Student: The target is a nitrogenase-associated protein from Sulfuricurvum: MIKLVVFYEKPFCAANAKQKQILRASGCTIIERNLLEHDLDKETLRTFMGEKKVTDWFNPAAPAIKNGEISPDTLNEEAAMELLMSNPILIRRPLMVIGSEKLCGFDADKVSEVLERYVEPMPKINCMEKGCLEKRSE

The starting binder is a 118-residue nanobody: EVQLVESGGGLVQPGGSLRLSCAASGFHFSIYAMSWVRQAPGKGLEWIGRINTKGNTNYNPSLQSLVTISRDNSKNTLYLQMNSLRAEDTATYYCARENYQYGRLDYWGQGTTVTVSS

Predicted complex (target, then binder):
Amino acid sequence: MIKLVVFYEKPFCAANAKQKQILRASGCTIIERNLLEHDLDKETLRTFMGEKKVTDWFNPAAPAIKNGEISPDTLNEEAAMELLMSNPILIRRPLMVIGSEKLCGFDADKVSEVLERYVEPMPKINCMEKGCLEKRSE
Amino acid sequence: EVQLVESGGGLVQPGGSLRLSCAASGFHFSIYAMSWVRQAPGKGLEWIGRINTKGNTNYNPSLQSLVTISRDNSKNTLYLQMNSLRAEDTATYYCARENYQYGRLDYWGQGTTVTVSS
């Protein structure tokens, strides 16, 4: 069984490279995406954050966070999401899609848990009922 | 859509003072650092200074004694106070929003013109 991981990374990041090696050693095939130039919309990015606090959406190592120019604990969700959309460098890395699961950050225990219950992503459903056959692009 | 609109320019005599305003809309003003930049006729862009989200400022050292940047987050407005103006301060003045990822200015206003002349 091939386990697919879509991995949104900062190019040339040593930590992201190590995380990908861990995933490959677990039998994953990785599809790499450049987080700094992602094409995610706001609603989709929000789904990666799950039930995390707004503070945990941010990369604590980013200079603007470390120097206090941005204090994530003072932001509501709407302001935080705007800032992350316009400044992807601030996003906590990596973002991952593993099967149907969307994850923000690399927690080895959480990743192992998700891989143990890995289910192939549900194929795109061609609904045979009227109205369901209208594609988003139509 | 992000919009920045400068105002308060005009004719001022040498030695005079002027306060420029920049009205911001279409984004959460209070979470962005902001800059002022000017361009004298026939010259390149000259960075004046910046103000961060907490009100801390940094200035071009050559202009530091002449300018003060402030912001009013409740009015989504950035200000530039200029004092002791000289003819060489004649320029178009722009406000701009900083971008944390690229370390540069991503949105600019249309500018307001200041002319210092007798």

How does it sit on the target?

Tutor: Numbering each chain sequentially, without an antibody scheme, the binder's CDR1 residues H28, I31 and Y32 lie along the target helix spanning E78 to S86. CDR2 meets the target loop at G68 and E69, where binder R50 forms a salt bridge with E69. In CDR3, Y100 lies among target A64, I70, L83 and N87, while Q101 reaches target L36, P88 and I89. All structures and outcomes here come from computation, not experiment.

Student: How does Y32W rate in the predictions: helpful, harmful or neutral?

Tutor: Very helpful, and it becomes the running best. In CDR1, Y32 hydrogen-bonds to target E82 and S86 and rests against L83. Tryptophan keeps a bond to E82 and loses the one to S86, but lies across L83, S86 and N87. The broader ring probably gains more by covering this surface than it loses in hydrogen bonding.

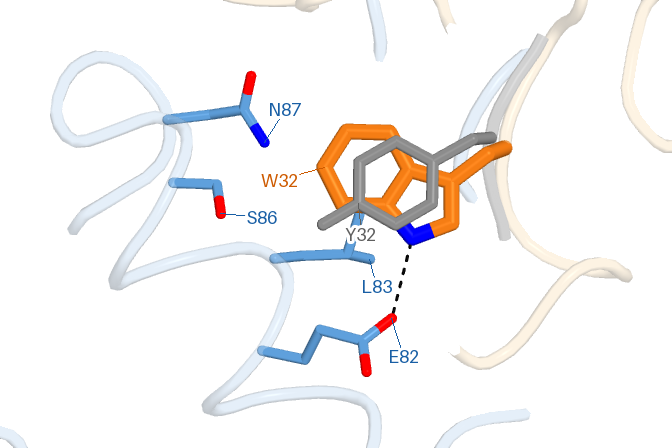
Y32W beside target E82, L83, S86 and N87, with the old side chain gray, the new one orange and target residues blue. In every panel, a dashed line is a polar contact in that particular model; only those that persist from model to model count as bonds in the text.

Student: Where does the variant with N52D and E98V land relative to the running best?

Tutor: Above it in predicted binding, so both mutations carry forward. In CDR2, D52 still touches target E69 but trades a hydrogen bond for a nearby like charge, normally unfavorable. CDR3 position 98 has no stable target contact before or after. Elsewhere, binder Y100 gains packing against target E69, and Q101 against L36. That may explain the gain, but neither mutation can be credited alone.

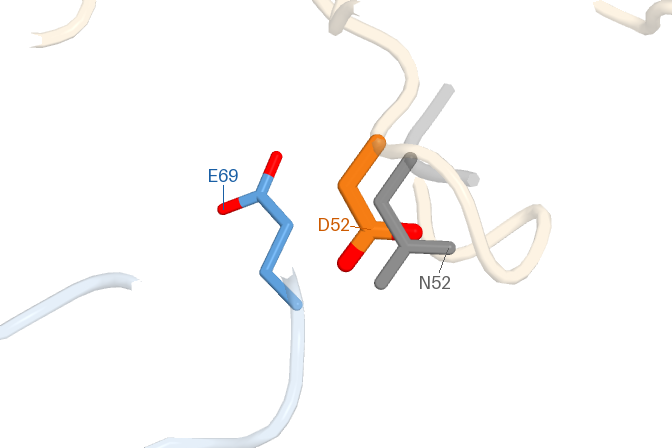
N52D beside target E69.

Student: Could D52S with Y100V cost the binder some of its grip?

Tutor: Yes, the predicted grip loosens greatly, so the running best stands. S52 loses contact with target E69. V100 keeps its backbone hydrogen bond to target N87 and picks up L90, but no longer reaches E69 or L83, and binder Q101 stops packing against L36. Losing the large aromatic ring is a plausible cause, though D52S may contribute.

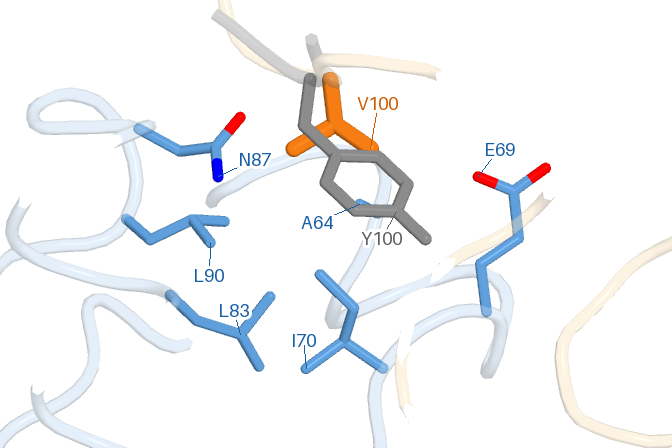
Y100V among target A64, E69, I70, L83, N87 and L90.

Student: Any binding penalty from Y102F?

Tutor: None is predicted, and no bonus either, so Y102 stays. This CDR3 tyrosine only grazes target L36 and E37, and phenylalanine makes no lasting contact. The hydroxyl appears to add little.

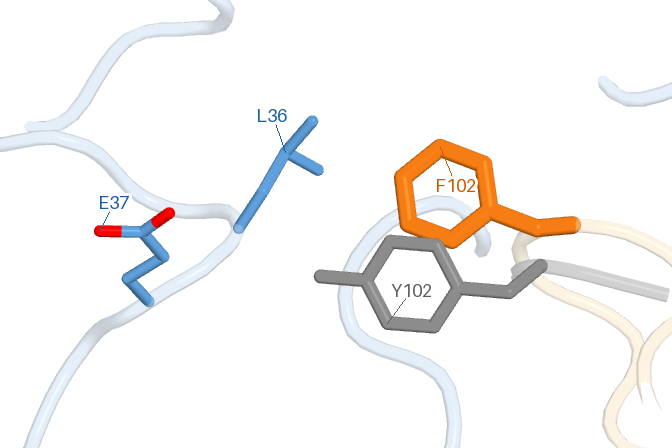
Y102F near target L36 and E37.

Student: Which bin does W32Q go in: stronger binder, weaker binder or no change?

Tutor: A much weaker binder, by prediction, so W32 stays. Glutamine merely brushes target E82 and L83, giving up the hydrogen bond to E82 and the packing across L83, S86 and N87. A flexible polar side chain apparently cannot replace a broad ring here.

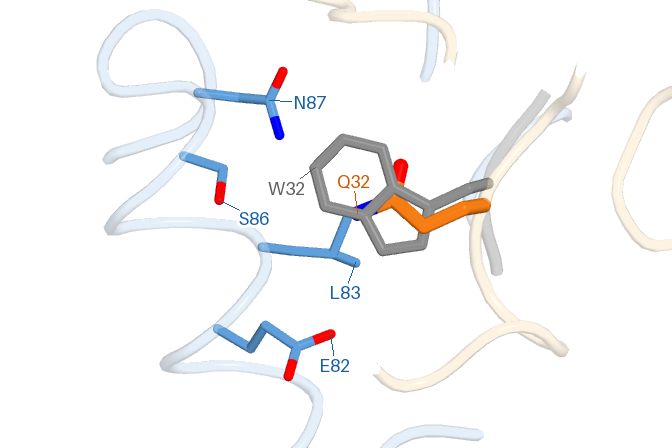
W32Q beside target E82, L83, S86 and N87.

Student: Does A33L with R97G weaken the interaction?

Tutor: Yes, the modelled interaction weakens sharply, and the pair is dropped. Beforehand, A33 in CDR1 only skims target E69, and R97 in CDR3 skims S86. The variant cannot be placed reliably on the target, so contacts don't explain the result. Added bulk or a flexible glycine might disturb the loops, but that is conjecture.

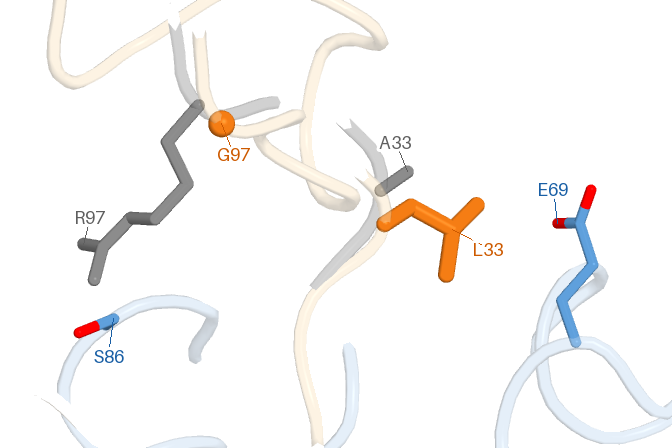
A33L and R97G with target E69 and S86.

Student: Is I31V expected to help, hurt or be neutral?

Tutor: Neutral, so I31 stays. This CDR1 isoleucine rests on target A79 and L83. Valine keeps both contacts and adds L75, suggesting that either compact, branched side chain suits this hydrophobic patch.

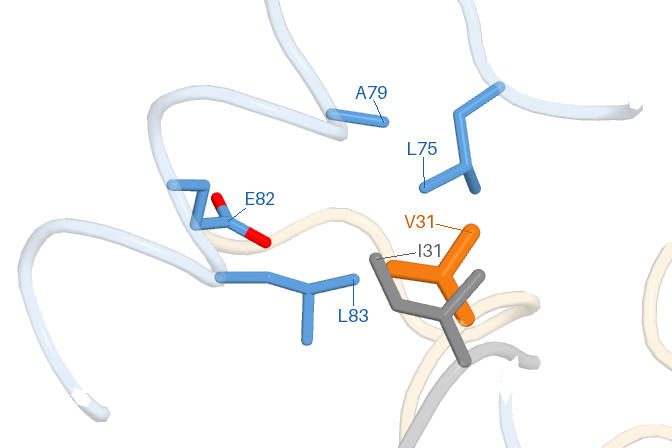
I31V near target L75, A79, E82 and L83.

Student: Where does Q101Y land against the running best?

Tutor: Far below it in predicted binding. Q101 in CDR3 hydrogen-bonds to the backbone of target L36 and I89, and its own backbone bonds to N87. Tyrosine still touches L36 and I89 but loses all those bonds, along with packing against N87 and P88. Glutamine's amide can both donate and accept hydrogen bonds, which probably suits this exposed backbone.

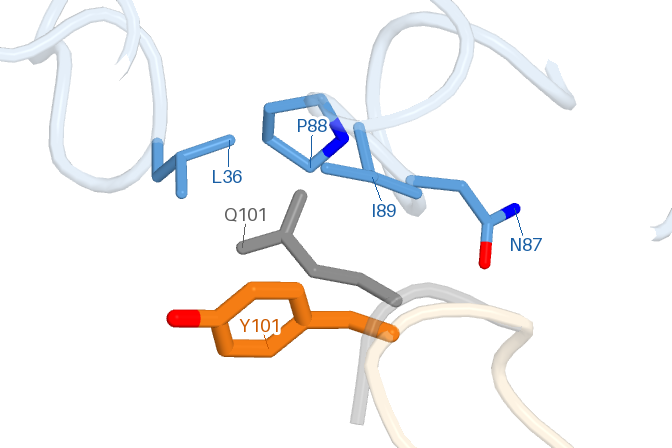
Q101Y beside target L36, N87, P88 and I89.

Student: Could I31W loosen the binder's grip?

Tutor: Yes, the computed grip loosens a great deal. Tryptophan touches target L75 and A79 but loses L83. Valine reaches L75 too, yet keeps L83 and costs nothing, so the likely problem is a ring too bulky to settle against the helix.

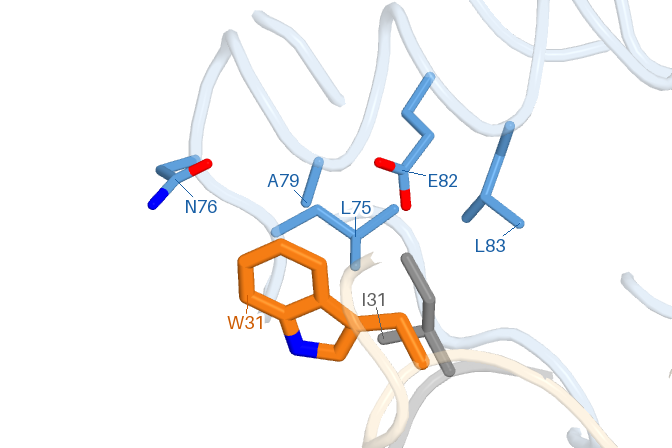
I31W near target L75, N76, A79, E82 and L83.

Student: Is there a binding penalty for H28S?

Tutor: Yes, a clear predicted penalty. Serine preserves this CDR1 position's side-chain and backbone hydrogen bonds to target E82, but loses histidine's packing against E78, A79 and E82. The ring's contact with the helix therefore seems to matter in its own right.

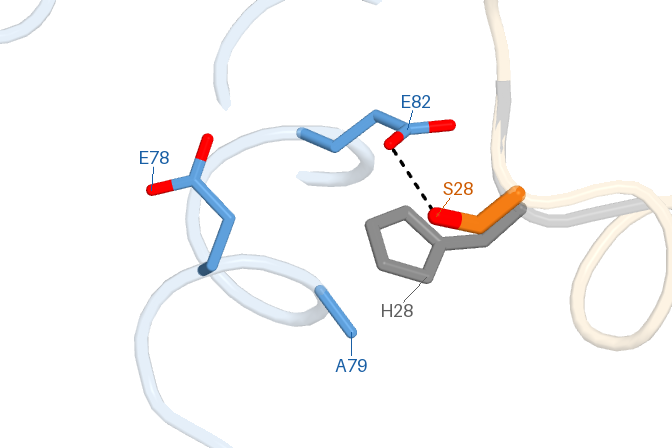
H28S beside target E78, A79 and E82.

Student: How would you sort T53Y: stronger, weaker or unchanged?

Tutor: Much weaker in the prediction. T53 in CDR2 hydrogen-bonds to the backbone of target E69. Tyrosine instead lies against E69 and I70 and bonds to S71, while binder K54 also gains a bond to S71 and I31 reaches L75. These added contacts don't explain the drop; perhaps the original backbone bond and a close fit are worth more.

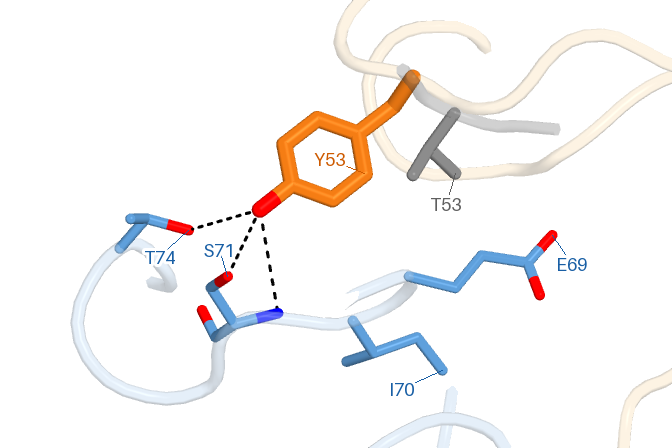
T53Y near target E69, I70, S71 and T74.

Student: Does Y100A weaken the interaction with the target?

Tutor: Yes, it is predicted to weaken it severely. Alanine retains the backbone hydrogen bond to target N87 but loses all the packing against A64, E69, I70, L83 and N87. Binder Q101 also loses its hold on L36, and D52 is no longer close to E69. The tyrosine seems both to fill this site and to steady its neighbors.

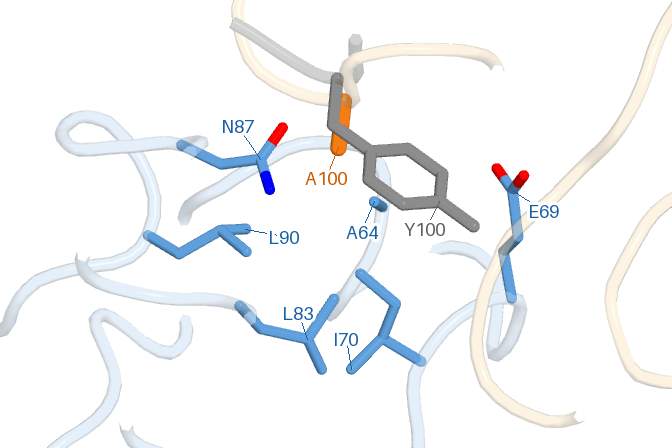
Y100A among target A64, E69, I70, L83, N87 and L90.

Student: Does D52E help, hurt or make no difference?

Tutor: It hurts predicted binding badly. D52 sits against target E69, but with glutamate the binder's placement is too uncertain to read contacts from. The longer side chain might crowd the site or push its negative charge closer to E69.

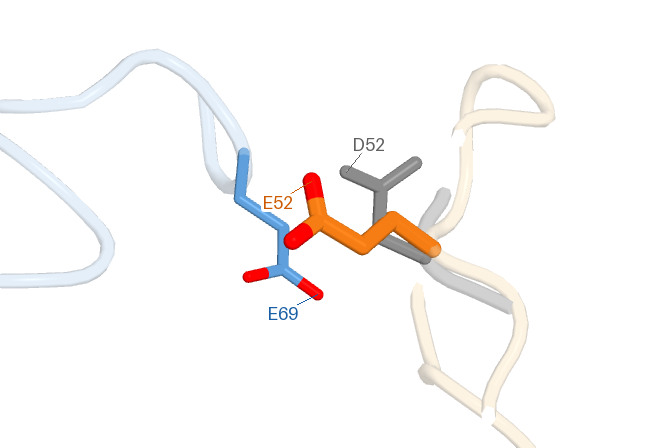
D52E beside target E69, with the variant laid onto the earlier design's pose.

Student: Where does W32Y with D52K fall relative to the running best?

Tutor: Far below it, as computed. Y32 regains the hydrogen bond to target S86 but loses tryptophan's packing against S86 and N87. K52 touches target E69 without forming a salt bridge, despite the opposite charge. The earlier comparison at position 32 suggests that losing tryptophan could explain much of this, so lysine's own effect is unresolved.

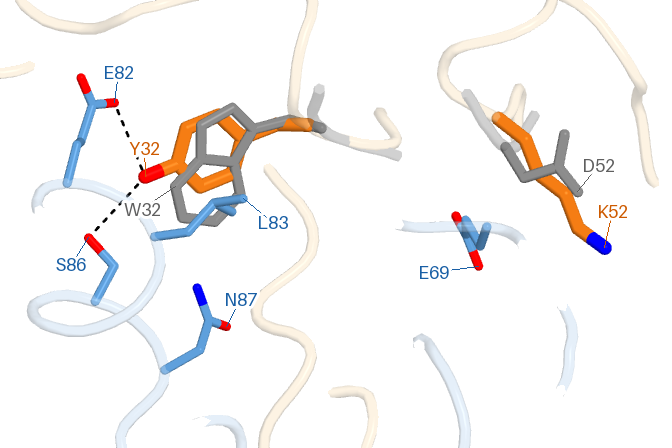
W32Y and D52K with target E69, E82, L83, S86 and N87.

Student: Could Y102S cost the binder some grip?

Tutor: No, the predicted grip tightens, and this becomes the running best. Tyrosine only grazes target L36 and E37, and serine has no persistent contact, so the contacts don't explain the gain. Since phenylalanine changes little, removing the ring may let CDR3 settle better.

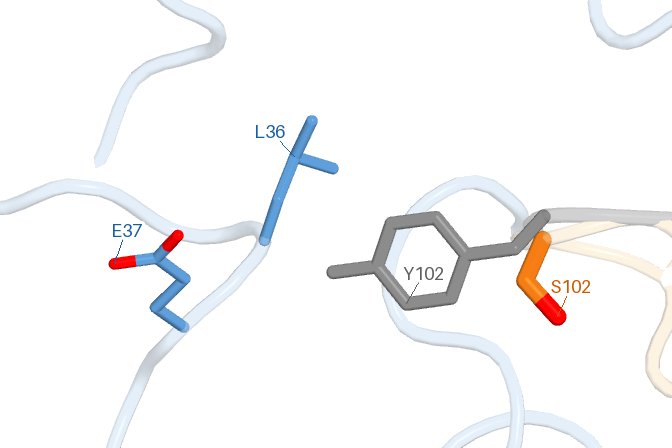
Y102S near target L36 and E37.

Student: Any penalty from I31M with T53R?

Tutor: Yes, a large predicted one, and neither is kept. M31 leaves target A79 and L83 for L75. R53 loses threonine's packing and its bond to the backbone of target E69, only brushing E69 and T74. Both longer side chains give up close contacts, so either could be responsible.

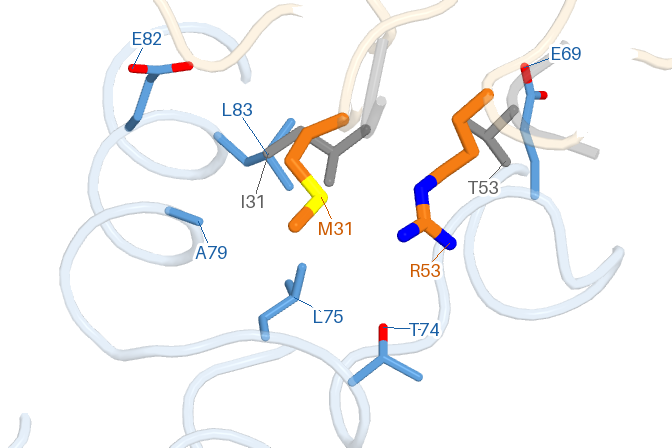
I31M and T53R with target E69, T74, L75, A79, E82 and L83.

Student: Which design comes out best overall?

Tutor: The one carrying Y32W, N52D, E98V and Y102S, predicted to bind far better than the start, with a confidently modelled interface: EVQLVESGGGLVQPGGSLRLSCAASGFHFSIWAMSWVRQAPGKGLEWIGRIDTKGNTNYNPSLQSLVTISRDNSKNTLYLQMNSLRAEDTATYYCARVNYQSGRLDYWGQGTTVTVSS

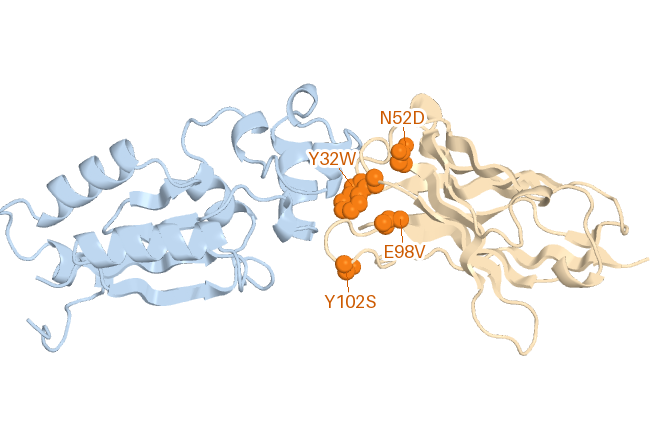
The final complex, with the target pale blue, the binder pale orange and side chains that differ from the start as orange spheres.

Student: So what does this target want from a binder?

Tutor: Along the target helix, the predictions favor histidine's ring at binder position 28, compact isoleucine or valine at 31, and tryptophan at 32. In CDR3 they favor Y100 filling the space between target I70, L83 and N87, Q101 bonding to the target backbone, and serine over an aromatic ring at 102.

Around target E69, the favored design keeps the R50 salt bridge and the bonds from T53 and K54 to the loop's backbone. It also carries D52 and V98, though their benefit is seen only as a pair.

The predictions argue against stripping the rings from 28, 32 or 100, placing large aromatics at 31, 53 or 101, and lengthening D52 to glutamate.